Biochemist: The target is a C4-type zinc ribbon domain-containing protein from Gemmatimonadetes.

Target sequence: MDQQLELLLEIQDLRMQRRGLTDGTLTDLEAEVFDIKIEDAIRSLDEKVEQLAQKLTRGIRERYRRIADKAPRVVAPVINGICYGCFVAVSTARASEADRNLRVESCEYCGCFLYHVG

Starting minibinder: SSLIKERFLELGNETIKLFEKRIKEGDPKSKKTKKIKKALKKIKERVKQIEETDDLEKLKKYKQQIAFLGYMSLGPDDPELKKIFIKYGNVV

Structural biologist: All structures and binding outcomes here are model predictions, not assay measurements.

Biochemist: What do the binder mutations L69I and P76Q do together?

Structural biologist: Predicted binding is essentially unchanged, so the starting design remains the running best. In helix 3, I69 keeps leucine's contacts with target L29 and F34 but loses V33. In the following loop, Q76 gives up proline's contact with target K48 and only grazes S44 and L45.

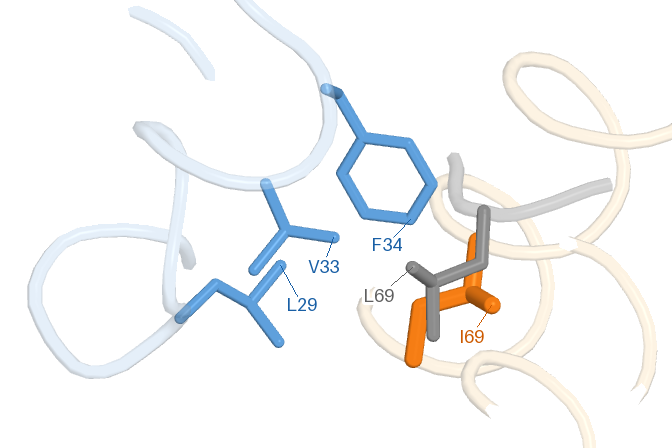
L69I beside target L29, V33 and F34, with the old side chain gray, the new one orange and target residues blue. These views use one predicted model apiece and draw its polar contacts as dashes; the text follows the consensus of the predictions, so the two can differ.

Biochemist: What about R7Y with Q65H?

Structural biologist: Predicted affinity is higher, and both join the running best. In helix 1, arginine hardly reaches the target, whereas Y7 lies against target V117 and hydrogen-bonds to the G118 backbone. H65, in helix 3, retains glutamine's contacts with target T25, L26 and L29 but drops its hydrogen bond to D28. Tyrosine's added contacts may explain the gain, though neither mutation is tested alone.

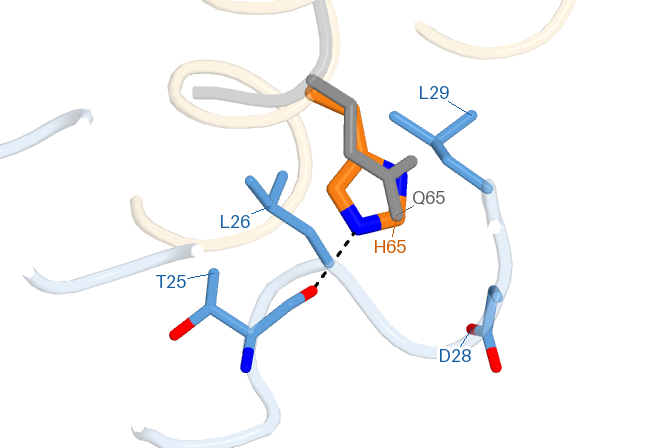
Q65H with target T25, L26, D28 and L29.

Biochemist: And F85I, in helix 4?

Structural biologist: It is expected to enhance affinity and is carried forward. Both side chains touch target D13, so the local contacts don't explain it. The smaller one may let the binder settle differently: binder K38 gains a hydrogen bond to the backbone of target E32, and binder A67 gains one through its own backbone to target Q17.

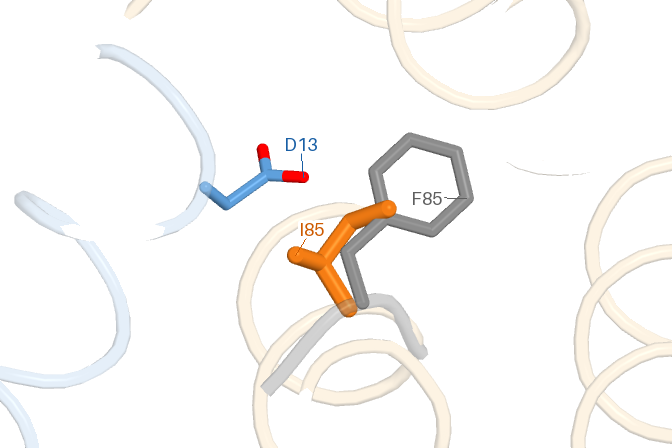
F85I next to target D13.

Biochemist: How does Y71M with V91Y fare?

Structural biologist: Predicted binding is reduced, so neither stays. Y71, in helix 3, touches target L14 and L45 and hydrogen-bonds to S44. Methionine keeps L45 and touches Q17, but loses L14 and S44. Near the binder's C-terminus, Y91 abandons valine's contact with target V117 and merely brushes R73 and P77. Either loss could matter.

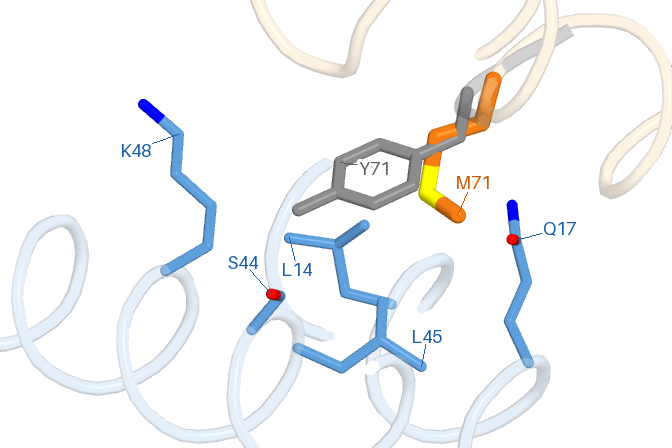
Y71M among target L14, Q17, S44, L45 and K48.

Biochemist: What happens with Q64R and N90Y?

Structural biologist: The variant is far less likely to bind, by the model, and is dropped. Q64, in helix 3, hydrogen-bonds to the backbone of target M16 and touches T25; arginine scarcely engages either. In the terminal loop, Y90 preserves asparagine's contacts with target L9 and adds D13 and Y115. Binder A67 also loses target Q17, so displacement of helix 3 may outweigh those additions.

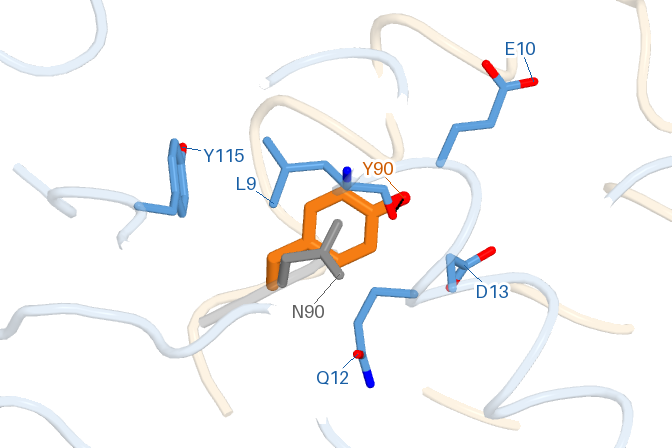
N90Y with target L9, E10, Q12, D13 and Y115.

Biochemist: What does A67L do alone?

Structural biologist: Predicted affinity is lower, and alanine stays. A67 sits against target Q17, hydrogen-bonding through its backbone, while the larger leucine only skims Q17 and D13. Its neighbours F68 and L69 lose target A41 and L29, respectively. I infer that a small side chain lets helix 3 approach closely.

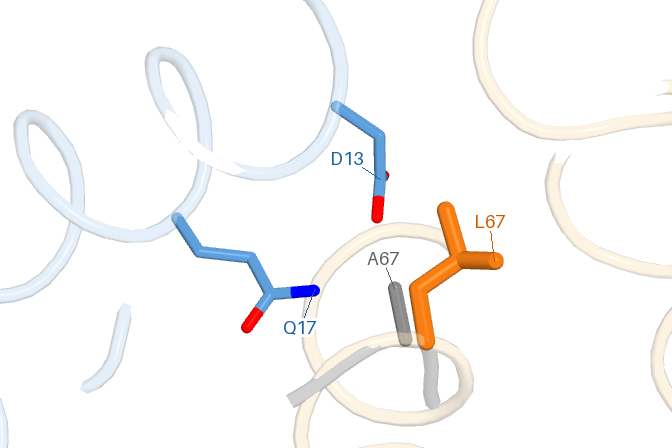
A67L near target D13 and Q17.

Biochemist: What about removing charges with D77N and K82I?

Structural biologist: Predicted binding is about the same, and the running best stands. Binder loop residue 77 trades a salt bridge with target K48 for a hydrogen bond. In helix 4, I82 still touches target E10 but cannot form lysine's salt bridge. These ion pairs may add little, perhaps because water competes for the charges.

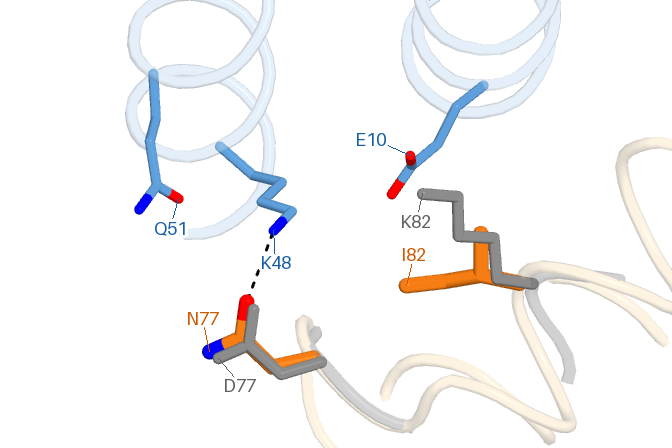
D77N and K82I with target E10, K48 and Q51.

Biochemist: And L3F, in helix 1?

Structural biologist: Predicted affinity holds level, so leucine remains. The ring keeps the contact with target V117 and adds I79, while binder N90 loses its hydrogen bond to the backbone of target L9. Either hydrophobic side chain seems to suit this nonpolar spot.

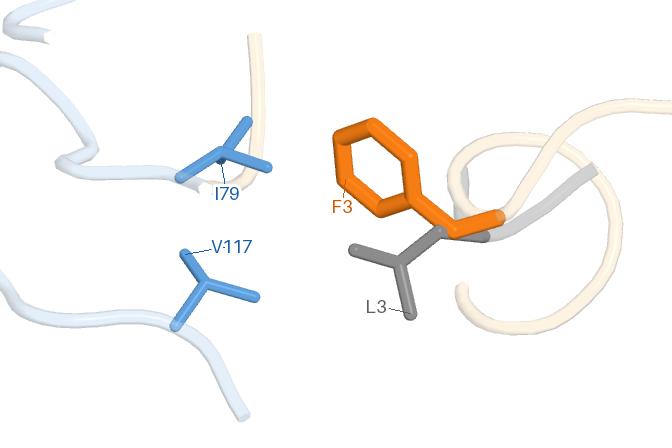
L3F beside target I79 and V117.

Biochemist: How does K38V do, in helix 2?

Structural biologist: It is expected to reduce affinity and is not kept. Lysine lies along target V33 and hydrogen-bonds to the E32 backbone. Valine has no side-chain donor and hardly reaches V33, so both length and a polar tip probably help here.

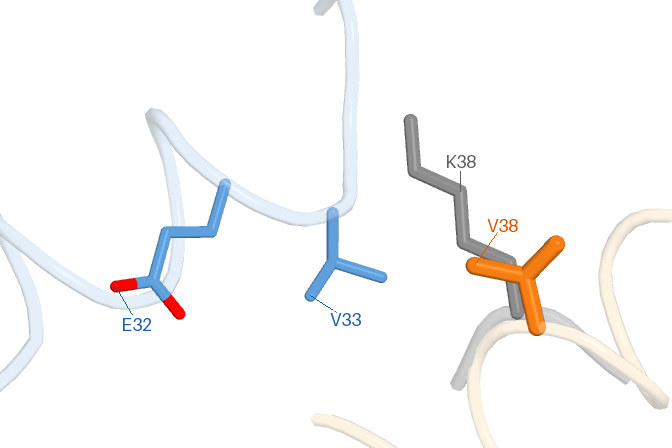
K38V with target E32 and V33.

Biochemist: What comes of I86F, in helix 4?

Structural biologist: Predicted affinity is much lower, so isoleucine stays. It touches target M1 and E6, whereas phenylalanine touches E6 and E10. Elsewhere, binder A67 loses target Q17, and binder D77 comes near target E10, pairing two negative charges. The bulky ring may push the binder out of position.

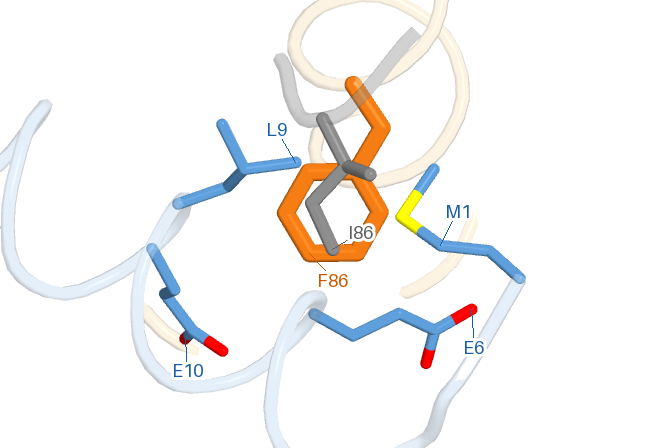
I86F among target M1, E6, L9 and E10.

Biochemist: And L69V together with I85R?

Structural biologist: Predicted binding is sharply reduced, and both are discarded. V69 keeps target L29 and F34 but loses V33. R85 adds a salt bridge with target D13, yet binder A67 loses target Q17. The earlier I69 variant also loses V33 with no predicted penalty, which casts suspicion on arginine without proving it responsible.

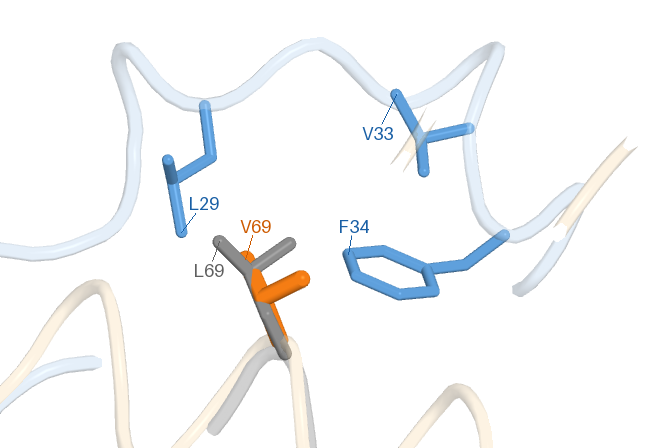
L69V with target L29, V33 and F34.

Biochemist: What about L69W?

Structural biologist: By the model, this variant is less likely to bind, so leucine remains. Tryptophan touches the same target residues, L29, V33 and F34, but binder K38 and A67 lose their hydrogen bonds to target E32 and Q17. Its bulk may prop the surfaces apart.

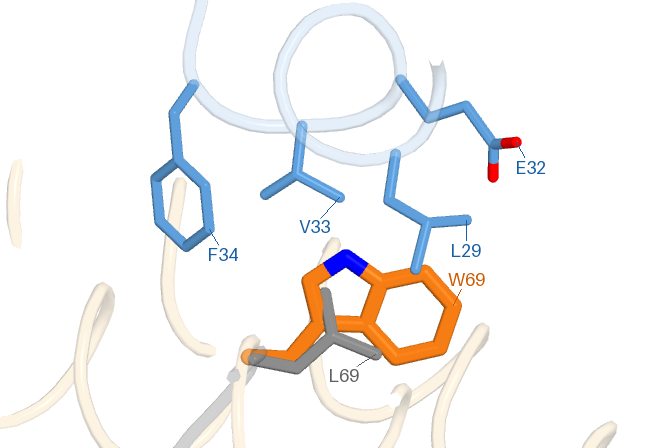
L69W beside target L29, E32, V33 and F34.

Biochemist: What do Q64E and A67K do?

Structural biologist: Predicted affinity falls steeply, and neither is kept. Glutamate lacks glutamine's side-chain donor and loses the hydrogen bond to the backbone of target M16. K67 forms a salt bridge with target D13 but gives up alanine's hold on Q17. That fits a preference for a small residue at 67, although both mutations may contribute.

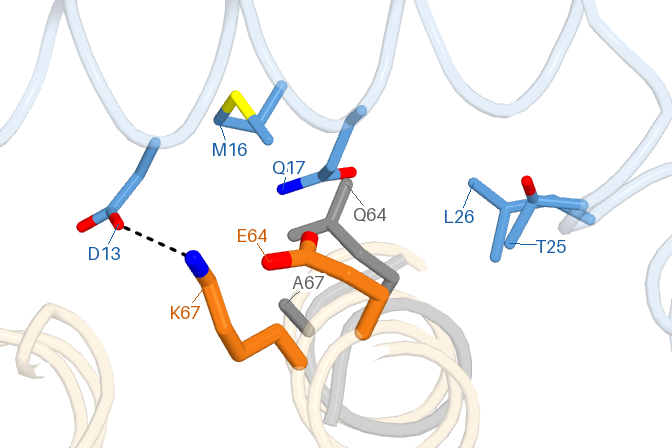
Q64E and A67K with target D13, M16, Q17, T25 and L26.

Biochemist: How about K61T with Y71H, both in helix 3?

Structural biologist: The pair is expected to reduce affinity greatly, leaving the running best as it is. Threonine keeps little of lysine's contact with target T25. H71 touches target Q17 instead of L14, S44 and L45. Its smaller, more polar ring may suit those leucines poorly, though its effect isn't isolated.

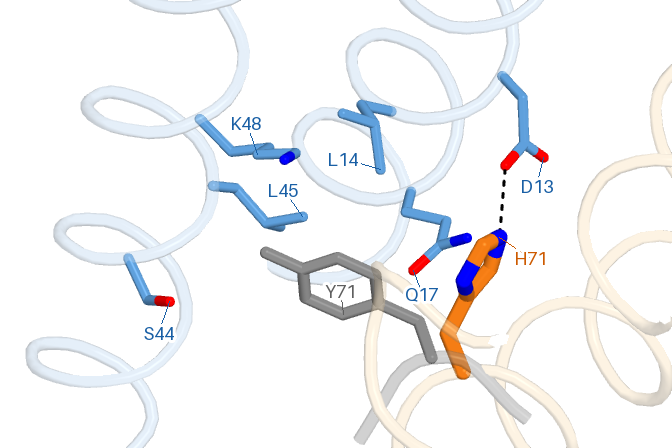
Y71H among target D13, L14, Q17, S44, L45 and K48.

Biochemist: And Q64N with Y71F?

Structural biologist: Predicted binding is improved, and both enter the running best. The shorter N64 still donates a hydrogen bond to the backbone of target M16 and adds one to that of Q17, while leaving T25. F71 loses tyrosine's hydrogen bonding to target S44 but nestles against L14, S44, L45 and K48. The hydroxyl therefore seems dispensable, and binder K61 loses target T25 without cancelling the gain. Either mutation could be responsible.

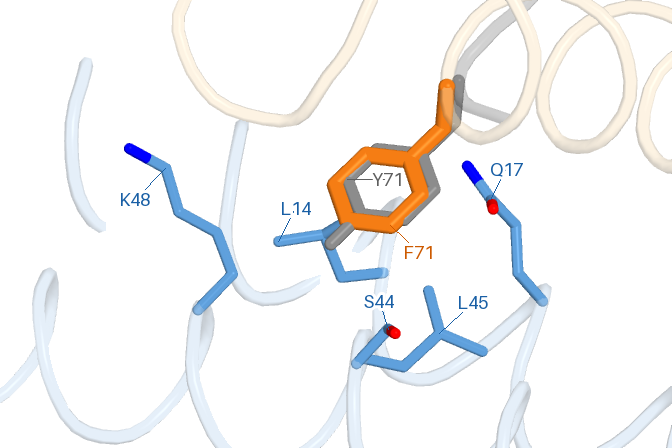
Y71F with target L14, Q17, S44, L45 and K48.

Biochemist: What does L3F do alongside P76I?

Structural biologist: Predicted affinity is far lower, so both are dropped. Residue 3 touches target I79 either way. I76 adds target L14 and L45 but loses proline's backbone hydrogen bond to K48, and binder A67 loses target Q17. L3F looked neutral in an earlier background, pointing toward I76. Since the Q76 variant was tolerated, I suspect crowding near binder F71 more than a strict need for proline.

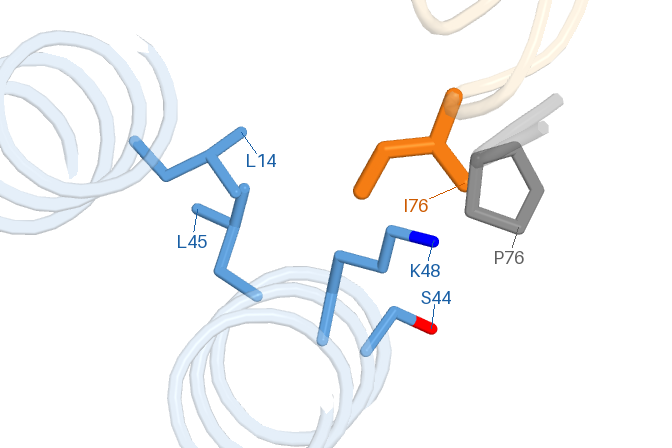
P76I near target L14, S44, L45 and K48.

Biochemist: And K82M?

Structural biologist: Predicted binding is effectively unchanged, and lysine stays. Methionine preserves the contact with target E10 without the salt bridge. As with the I82 variant, the charge appears optional.

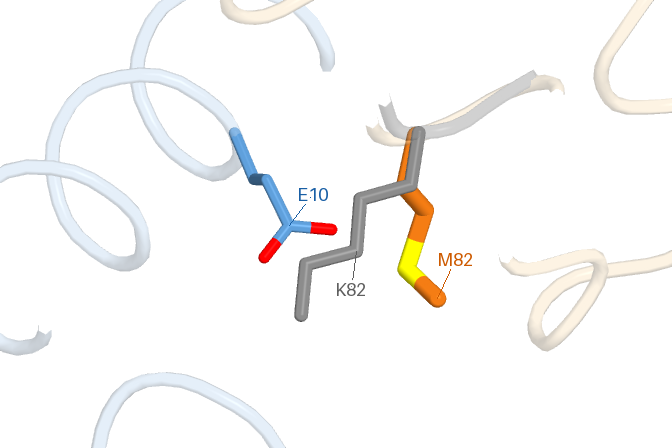
K82M next to target E10.

Biochemist: Which design is best overall?

Structural biologist: The one carrying R7Y, Q64N, Q65H, Y71F and F85I. Its predicted binding is far better than the starting design's, and its interface is modelled with confidence.

Final sequence: SSLIKEYFLELGNETIKLFEKRIKEGDPKSKKTKKIKKALKKIKERVKQIEETDDLEKLKKYKNHIAFLGFMSLGPDDPELKKIIIKYGNVV

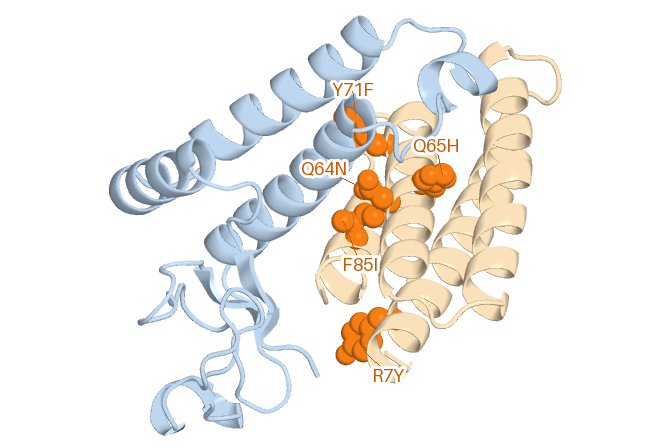
The final complex, target pale blue and binder pale orange, with side chains that differ from the start as orange spheres.

Biochemist: So what does this target want from a binder?

Structural biologist: The predictions favor a closely seated helix 3. Binder F68, never varied, and L69 cover the hydrophobic patch around target L29 and F34, while a phenyl ring at 71 meets target L14 and L45. Position 64 appears to want a neutral amide donating to the target backbone, and 67 a small side chain against target Q17. H65 accommodates target T25 and L26.

Around that core, the predictions favor a long donor at binder 38 reaching target E32, tyrosine at 7 against target V117, and isoleucine over phenylalanine at 85 and 86. Charges at 77 and 82 seem optional. They disfavor extra bulk at 67, 69 and 86, and variants with a charge at 64, methionine or histidine at 71, or isoleucine at 76. New salt bridges to target D13 do not rescue variants in which binder A67's contact with target Q17 is lost.